The nanobody covers a mixed surface on its target, a carboxypeptidase regulatory-like domain-containing protein from Planctomycetaceae. Largely hydrophobic strands are flanked by a loop carrying an arginine and by a helix-and-loop stretch with two glutamates and a leucine. All structures and binding effects here come from calculation rather than experiment.

Target: MLKLKILSLGILLLAGCGGATDRDATYSVKGKVIYNGSPVAQANVMFVPENGRPASGTSDDQGEFTLTTYTSGDGAQPGEHQVLVTKLEPASPNDPYATRKSLVPEKYGELKTSPLKQSINTGDNSEITIELKD

Starting nanobody: QVQLVESGGGLVQPGGSLRLSCAASGSISDILDMGWYRQAPGEQRESVASMFVNGYIDYADSVKGRFTISRDNAKNTVALQMNSLKPEDTAVYYCHAYVTVGLAFLDYWGQGTQVTVSS

The two are predicted to dock like this:
Amino acid sequence: MLKLKILSLGILLLAGCGGATDRDATYSVKGKVIYNGSPVAQANVMFVPENGRPASGTSDDQGEFTLTTYTSGDGAQPGEHQVLVTKLEPASPNDPYATRKSLVPEKYGELKTSPLKQSINTGDNSEITIELKD
Amino acid sequence: QVQLVESGGGLVQPGGSLRLSCAASGSISDILDMGWYRQAPGEQRESVASMFVNGYIDYADSVKGRFTISRDNAKNTVALQMNSLKPEDTAVYYCHAYVTVGLAFLDYWGQGTQVTVSS
């Protein structure tokens, strides 16, 4: 009795890239905030796109900022953004919710009044200047 | 001056539903984002769902498809519909708002509401 030995050839199935991410692509953003020719330290900055998640950051002592959308320093999605900038006098030690004076023109701190717009390109956006004027 | 008032927490069986609500009141110029965080015992506070000023909504991966953030017609109130609840969803849930008061960018937190999912 002759028995044929059938060798099963195992097919190695390579899993393709099956993972979907809900995150939009972001691109590095480094900028500087200038008011009347001087850097603005410790300013809050928000980049608001028409669609997608806003990005935010705080300027350093040199007026320089990076943006975060999802994870620290990952930048912003590409496209047009409206920019908000605020800087307030330091909070009162006794009442951190007391009204604080703005140290930059108030129009830049509101969605309805801020004239600031910035386009973010795919790739590196490392030379952005946000200029505030009286 | 700004207050966040939460409601809707409680005890529910696995697979059940709860609806959380949060109302922001006070002298608010803009709500830049508003949403929900949670903290389970021994864990860091984590974002659950956020709604941004431009209408963008972000969910934690662990709740996508089960939780829905919404606002009512007044833009100062958000709700979190929590369906298909699991024991892992047990936490204190905090309302959070990032707002402008005048021109200050300020974070406000609610006091938290307990959600317990247990048989």

Numbering runs sequentially along each chain, without an antibody scheme. Initially, the binder's CDR2 lies along target residues V48 to P54, CDR1 meets target M46, and CDR3 reaches the strands and the helix around target E106. Each step mutates the running best and is compared with it.

## Step 1: F52K, L103V, F105S

With F52K, L103V and F105S, predicted binding is greatly reduced. In the starting design, binder F52 rests on target R53 and P54, L103 on the target's helix region, and F105 on target N44, L84 and T86. The variant cannot be placed reliably. Losing so much hydrophobic surface is a plausible cause, but the mutations cannot be judged separately.

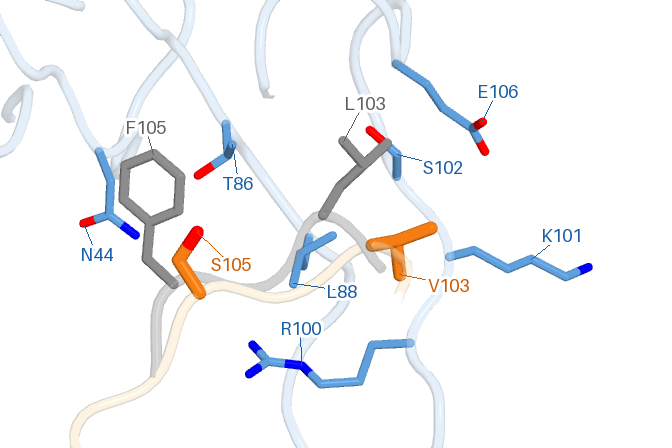
L103V and F105S, overlaid on the earlier pose near target N44, T86 and E106, with old side chains gray, new ones orange and target residues blue. These views use one predicted model apiece and draw its polar contacts as dashes; only those that persist from model to model count as bonds in the text.

## Step 2: S29I, D58E

S29I with D58E leaves predicted binding essentially unchanged, so neither is kept. Binder I29 only grazes target E110. Binder E58 retains the aspartate's salt bridge to target R53 and adds a hydrogen bond to target Y70. The pose shifts and picks up contacts with target V48 and S102, so extra contacts need not mean a better design.

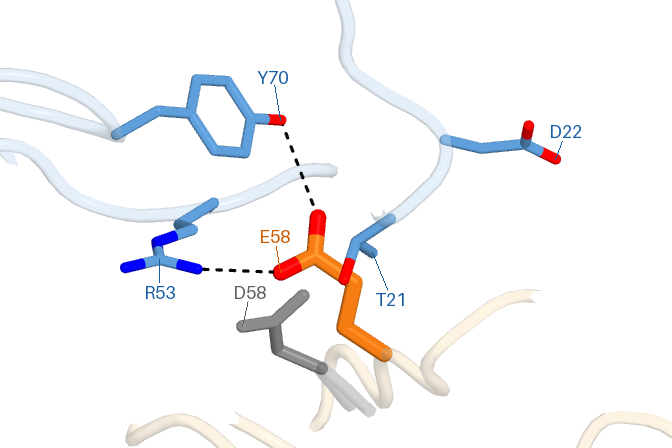
D58E beside target D22, R53 and Y70.

## Step 3: D30E, L32W, F52V

The combination of D30E, L32W and F52V is disfavored by the calculation. Beforehand, binder D30 skims target E110 and L111, L32 sits on target M46, and F52 covers target R53 and P54. No dependable pose emerges afterward. Tryptophan may crowd its site while valine underfills another, but both are guesses.

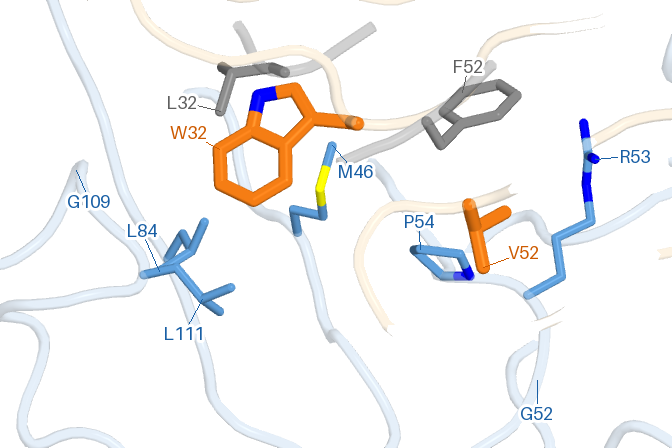
L32W and F52V with target M46, R53, P54 and L111.

## Step 4: V53S, D58E, G102N

The variant carrying V53S, D58E and G102N outperforms the start in silico and becomes the running best. Binder S53 touches target L111 more lightly than valine does, E58 lies against target R53 while keeping the salt bridge, and N102 brushes target L88 and T99.

In the shifted pose, CDR1 residues D30 and L32 both meet target L111, and D30 hydrogen-bonds to its backbone. The smaller serine may let CDR1 settle in, although no mutation is isolated here.

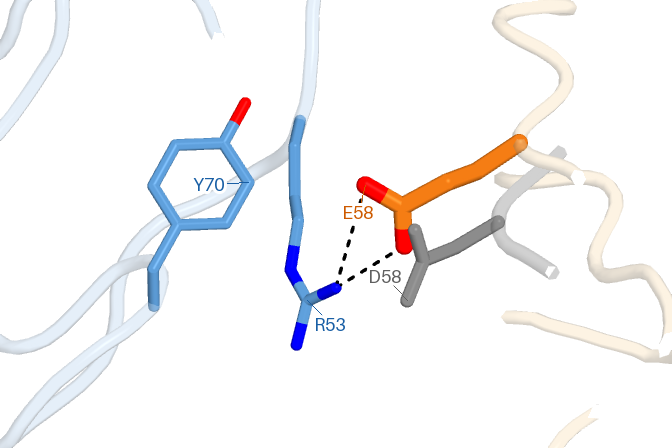
D58E with target R53 and Y70.

## Step 5: Y98D

The predicted effect of Y98D is negative. Binder Y98, in CDR3, leans on target M46, whereas aspartate makes no lasting contact. A short, charged side chain is probably a poor partner for methionine.

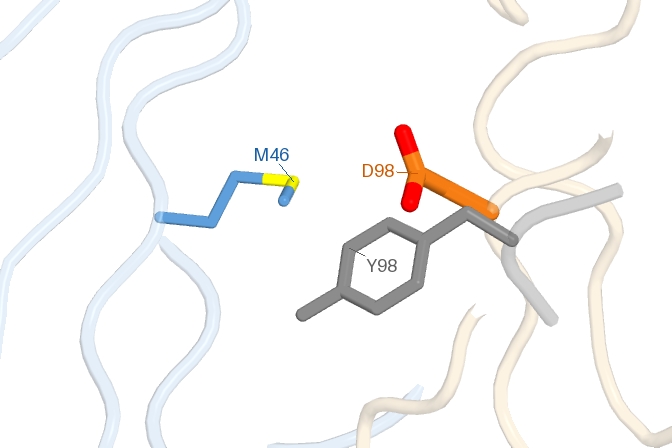
Y98D next to target M46.

## Step 6: S29I

S29I alone improves predicted binding and is carried forward. Serine at this CDR1 position has no stable partner, but isoleucine rests against target E110, presumably along its aliphatic stem, and the pose adjusts. The same mutation brings no net gain in step 2, suggesting that its value depends on the surrounding sequence and pose.

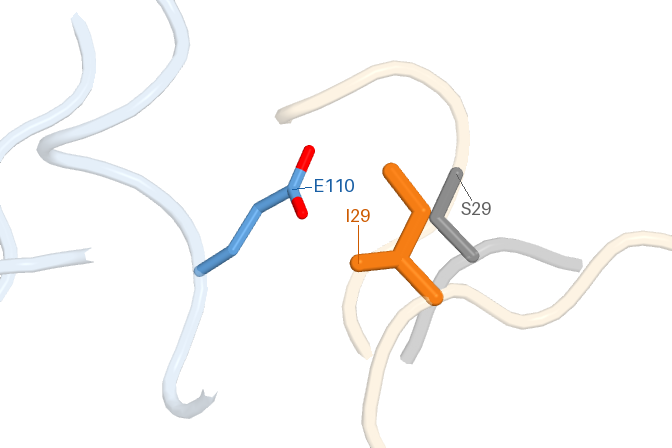
S29I beside target E110.

## Step 7: Y98H, L103H

With Y98H and L103H, the nanobody is more likely to bind, by the model, and both join the running best. Binder L103 contacts target E106 and E110 and makes a backbone hydrogen bond to target T86. After a pose shift, H103 instead lies against target S102 and E106 and hydrogen-bonds to E106.

Binder H98 keeps only a glancing contact with target M46. A hydrogen-bond donor facing glutamate is an appealing explanation, though this step does not separate the two histidines.

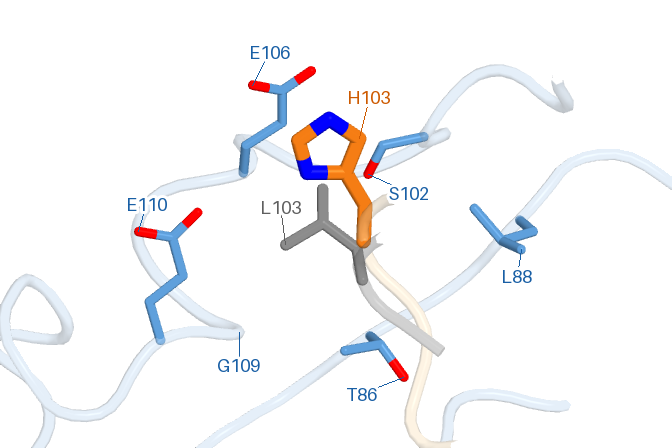
L103H among target T86, S102, E106 and E110.

## Step 8: F52Y

F52Y is strongly disfavored by the calculation. Either ring sits on target R53 and P54, but with tyrosine, nearby binder N54 loses its contact with target V48. The added hydroxyl may disturb how CDR2 seats, although the contacts hardly explain so large a penalty.

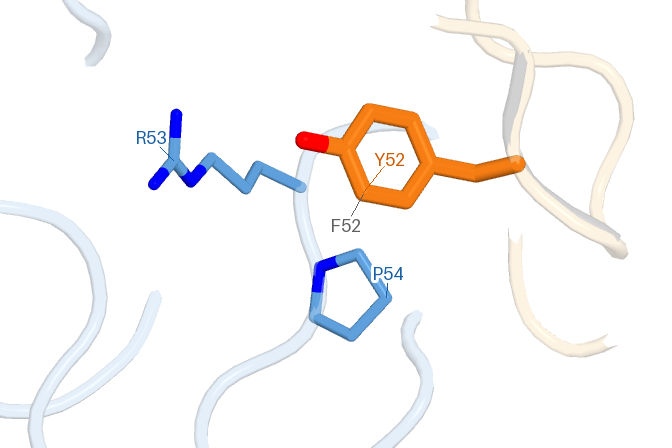
F52Y at target R53 and P54, with the old binder overlaid on the new pose.

## Step 9: I29K, F52Y

Pairing I29K with F52Y reduces predicted binding. Despite its complementary charge, binder K29 scarcely reaches target E110 and forms no salt bridge to replace the isoleucine's packing. Binder Y52 stays on target R53 and P54, while a pose shift brings binder D30 against target E110. That might be why the loss is milder than with F52Y alone.

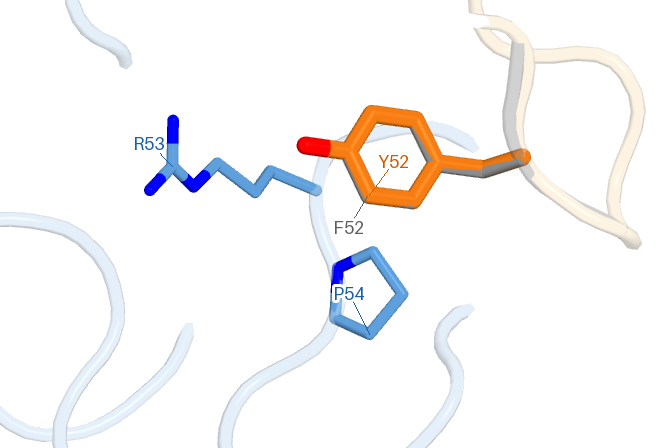
F52Y near target R53 and P54, with the old binder superimposed on the new pose.

## Step 10: E58N, T100I

E58N with T100I underperforms badly in silico. Neutral binder N58 gives up the salt bridge and most of the packing with target R53. In CDR3, T100 only skims target G109, and I100 remains marginal near target L84, G109 and E110 as the pose moves. The lost charge pair seems the likelier cause, but it is not tested alone.

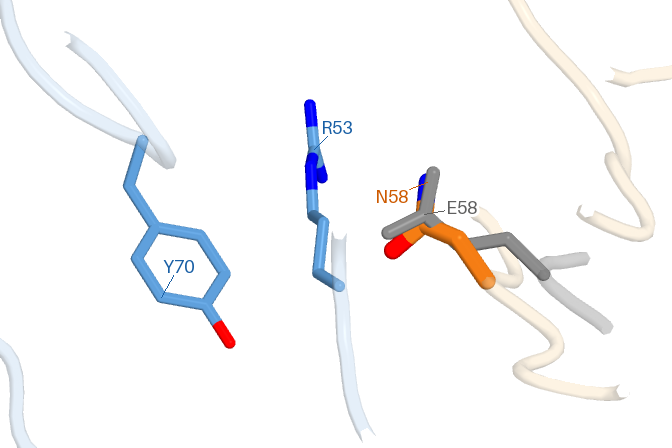
E58N with target R53 and Y70.

## Step 11: N54F, Y56E

N54F and Y56E make the nanobody far less likely to bind, by the model. In the running best, binder N54 touches target V48 and hydrogen-bonds to the backbone of target P49 and G52, while Y56 covers target G52 and R53. The variant's placement is uncertain. Phenylalanine's side chain cannot make those bonds and glutamate lacks a ring, so either could contribute.

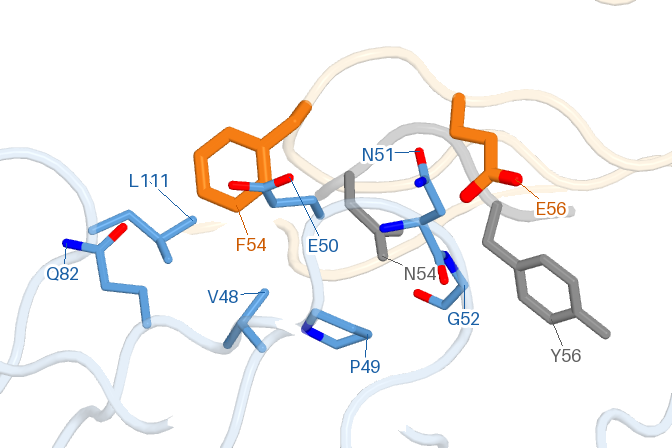
N54F and Y56E along target V48 to G52.

## Step 12: S53R

Predicted binding drops sharply with S53R. Binder S53 makes only light contact with target V48 and L111, and the arginine variant has no trustworthy pose. A long, charged side chain probably fits poorly beside these hydrophobic residues. Light contact does not guarantee spare room.

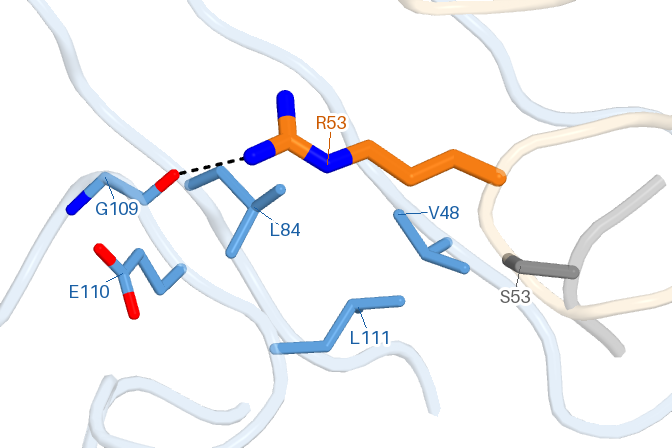
S53R near target V48, L84 and L111.

## Step 13: H98W, F105I

H98W plus F105I has a strongly negative predicted effect. Binder W98 loses histidine's faint contact with target M46. Like phenylalanine, I105 contacts target M46, L84 and T86, but it trades packing on target N44 for backbone hydrogen bonds to N44 and T86.

The pose shifts, bringing binder L32 to target L84 and giving T100 a hydrogen bond to the target G109 backbone, while binder N54 leaves target V48. The new bonds may not compensate for a poorer fit, and neither mutation can be singled out.

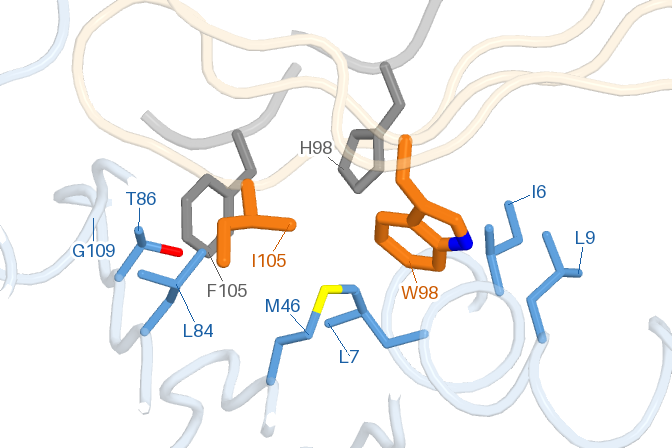
F105I and H98W with target M46, L84, T86 and G109.

## Step 14: Y56V

The calculation heavily disfavors Y56V. Binder Y56 spans target G52 and R53, whereas valine meets target N51 and G52, and binder N54 again loses target V48. The ring's reach to the arginine probably helps hold CDR2 in place.

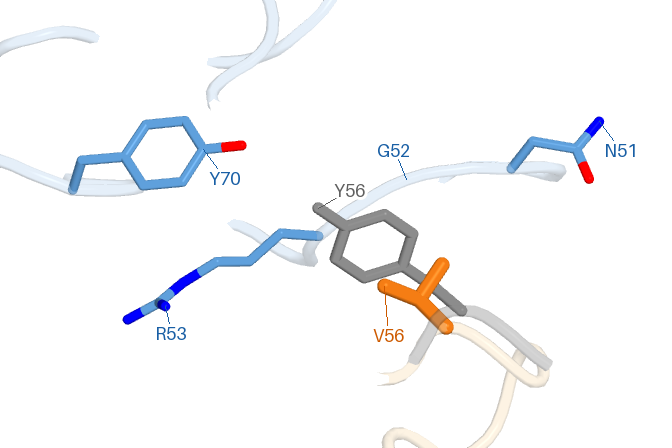
Y56V beside target N51, G52, R53 and Y70.

## Step 15: H103F

H103F underperforms by a wide margin in silico. Phenylalanine still contacts target E106 and exchanges target S102 for E110, but the hydrogen bond to E106 disappears. Together with step 7, this suggests that the acidic patch prefers a polar donor to a purely hydrophobic side chain.

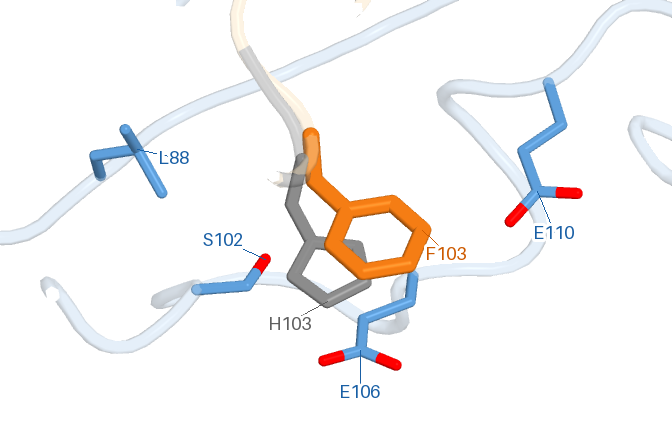
H103F among target L88, S102, E106 and E110.

## Step 16: D30Y

After D30Y, binding is much less likely, by the model. Binder D30 nestles against target L111 and hydrogen-bonds to its backbone, while the tyrosine variant cannot be positioned with confidence. A bulky ring presumably cannot reproduce that close approach.

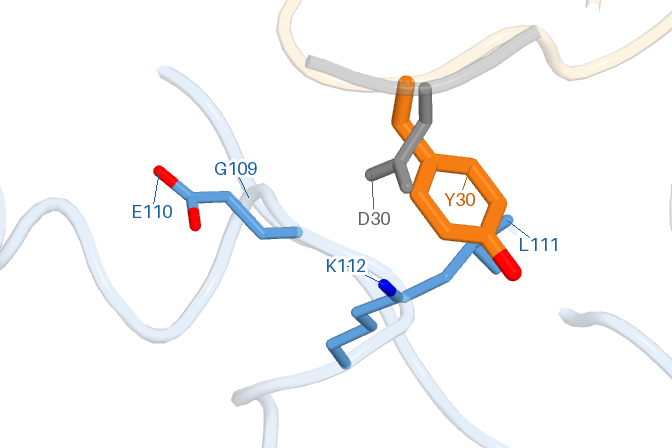
D30Y overlaid on the earlier pose, near target G109 to K112.

## Step 17: N54V

N54V greatly reduces predicted binding. No reliable pose is found, but valine has no amide to replace binder N54's hydrogen bonds to the backbone of target P49 and G52. As in step 11, hydrophobicity near target V48 seems a poor substitute for them.

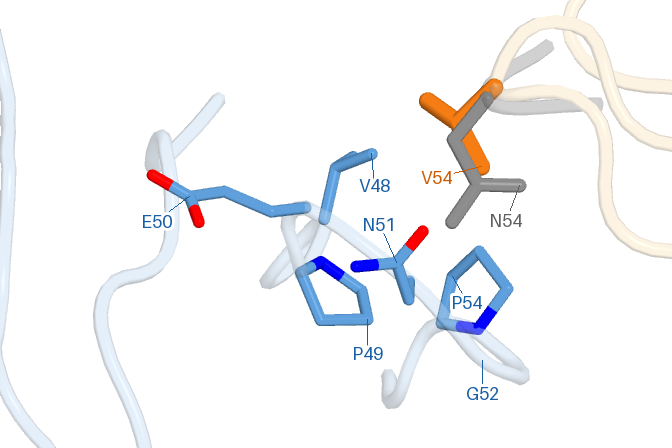
N54V overlaid on the earlier pose, near target V48, P49, G52 and P54.

## The resulting design

The overall best comes from step 7 and carries S29I, V53S, D58E, Y98H, G102N and L103H. Its predicted binding is greatly improved over the start, and its interface is modelled with confidence.

Final nanobody: QVQLVESGGGLVQPGGSLRLSCAASGSIIDILDMGWYRQAPGEQRESVASMFSNGYIEYADSVKGRFTISRDNAKNTVALQMNSLKPEDTAVYYCHAHVTVNHAFLDYWGQGTQVTVSS

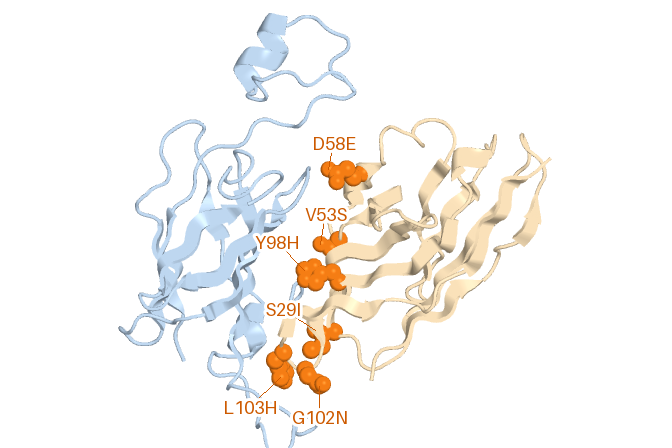
The final complex, with the target pale blue, the binder pale orange and side chains that differ from the start as orange spheres.

The predictions favor a CDR2 closely matched to the target's arginine loop. That means phenylalanine at binder position 52 and tyrosine at 56 against target R53, asparagine at 54 to bond with the loop backbone, and an acid at 58 for the salt bridge. Binder position 53 does best small.

In CDR1, they favor I29 against target E110, a short hydrogen-bond acceptor at position 30 for the target L111 backbone, and L32 over target M46 and L111. In CDR3, the favored design offers H103 as a donor to target E106, A104 against target L88, and the F105 ring across the strands. Support for binder L32 and F105 comes only from contacts and combined mutations, and A104 is untested.

By these predictions, the things to avoid in the binder are bulk at 30 or 53, an added hydroxyl at 52, a small aliphatic residue at 56, aspartate at 98, and hydrophobic replacements for the hydrogen-bonding side chains at 54 and 103.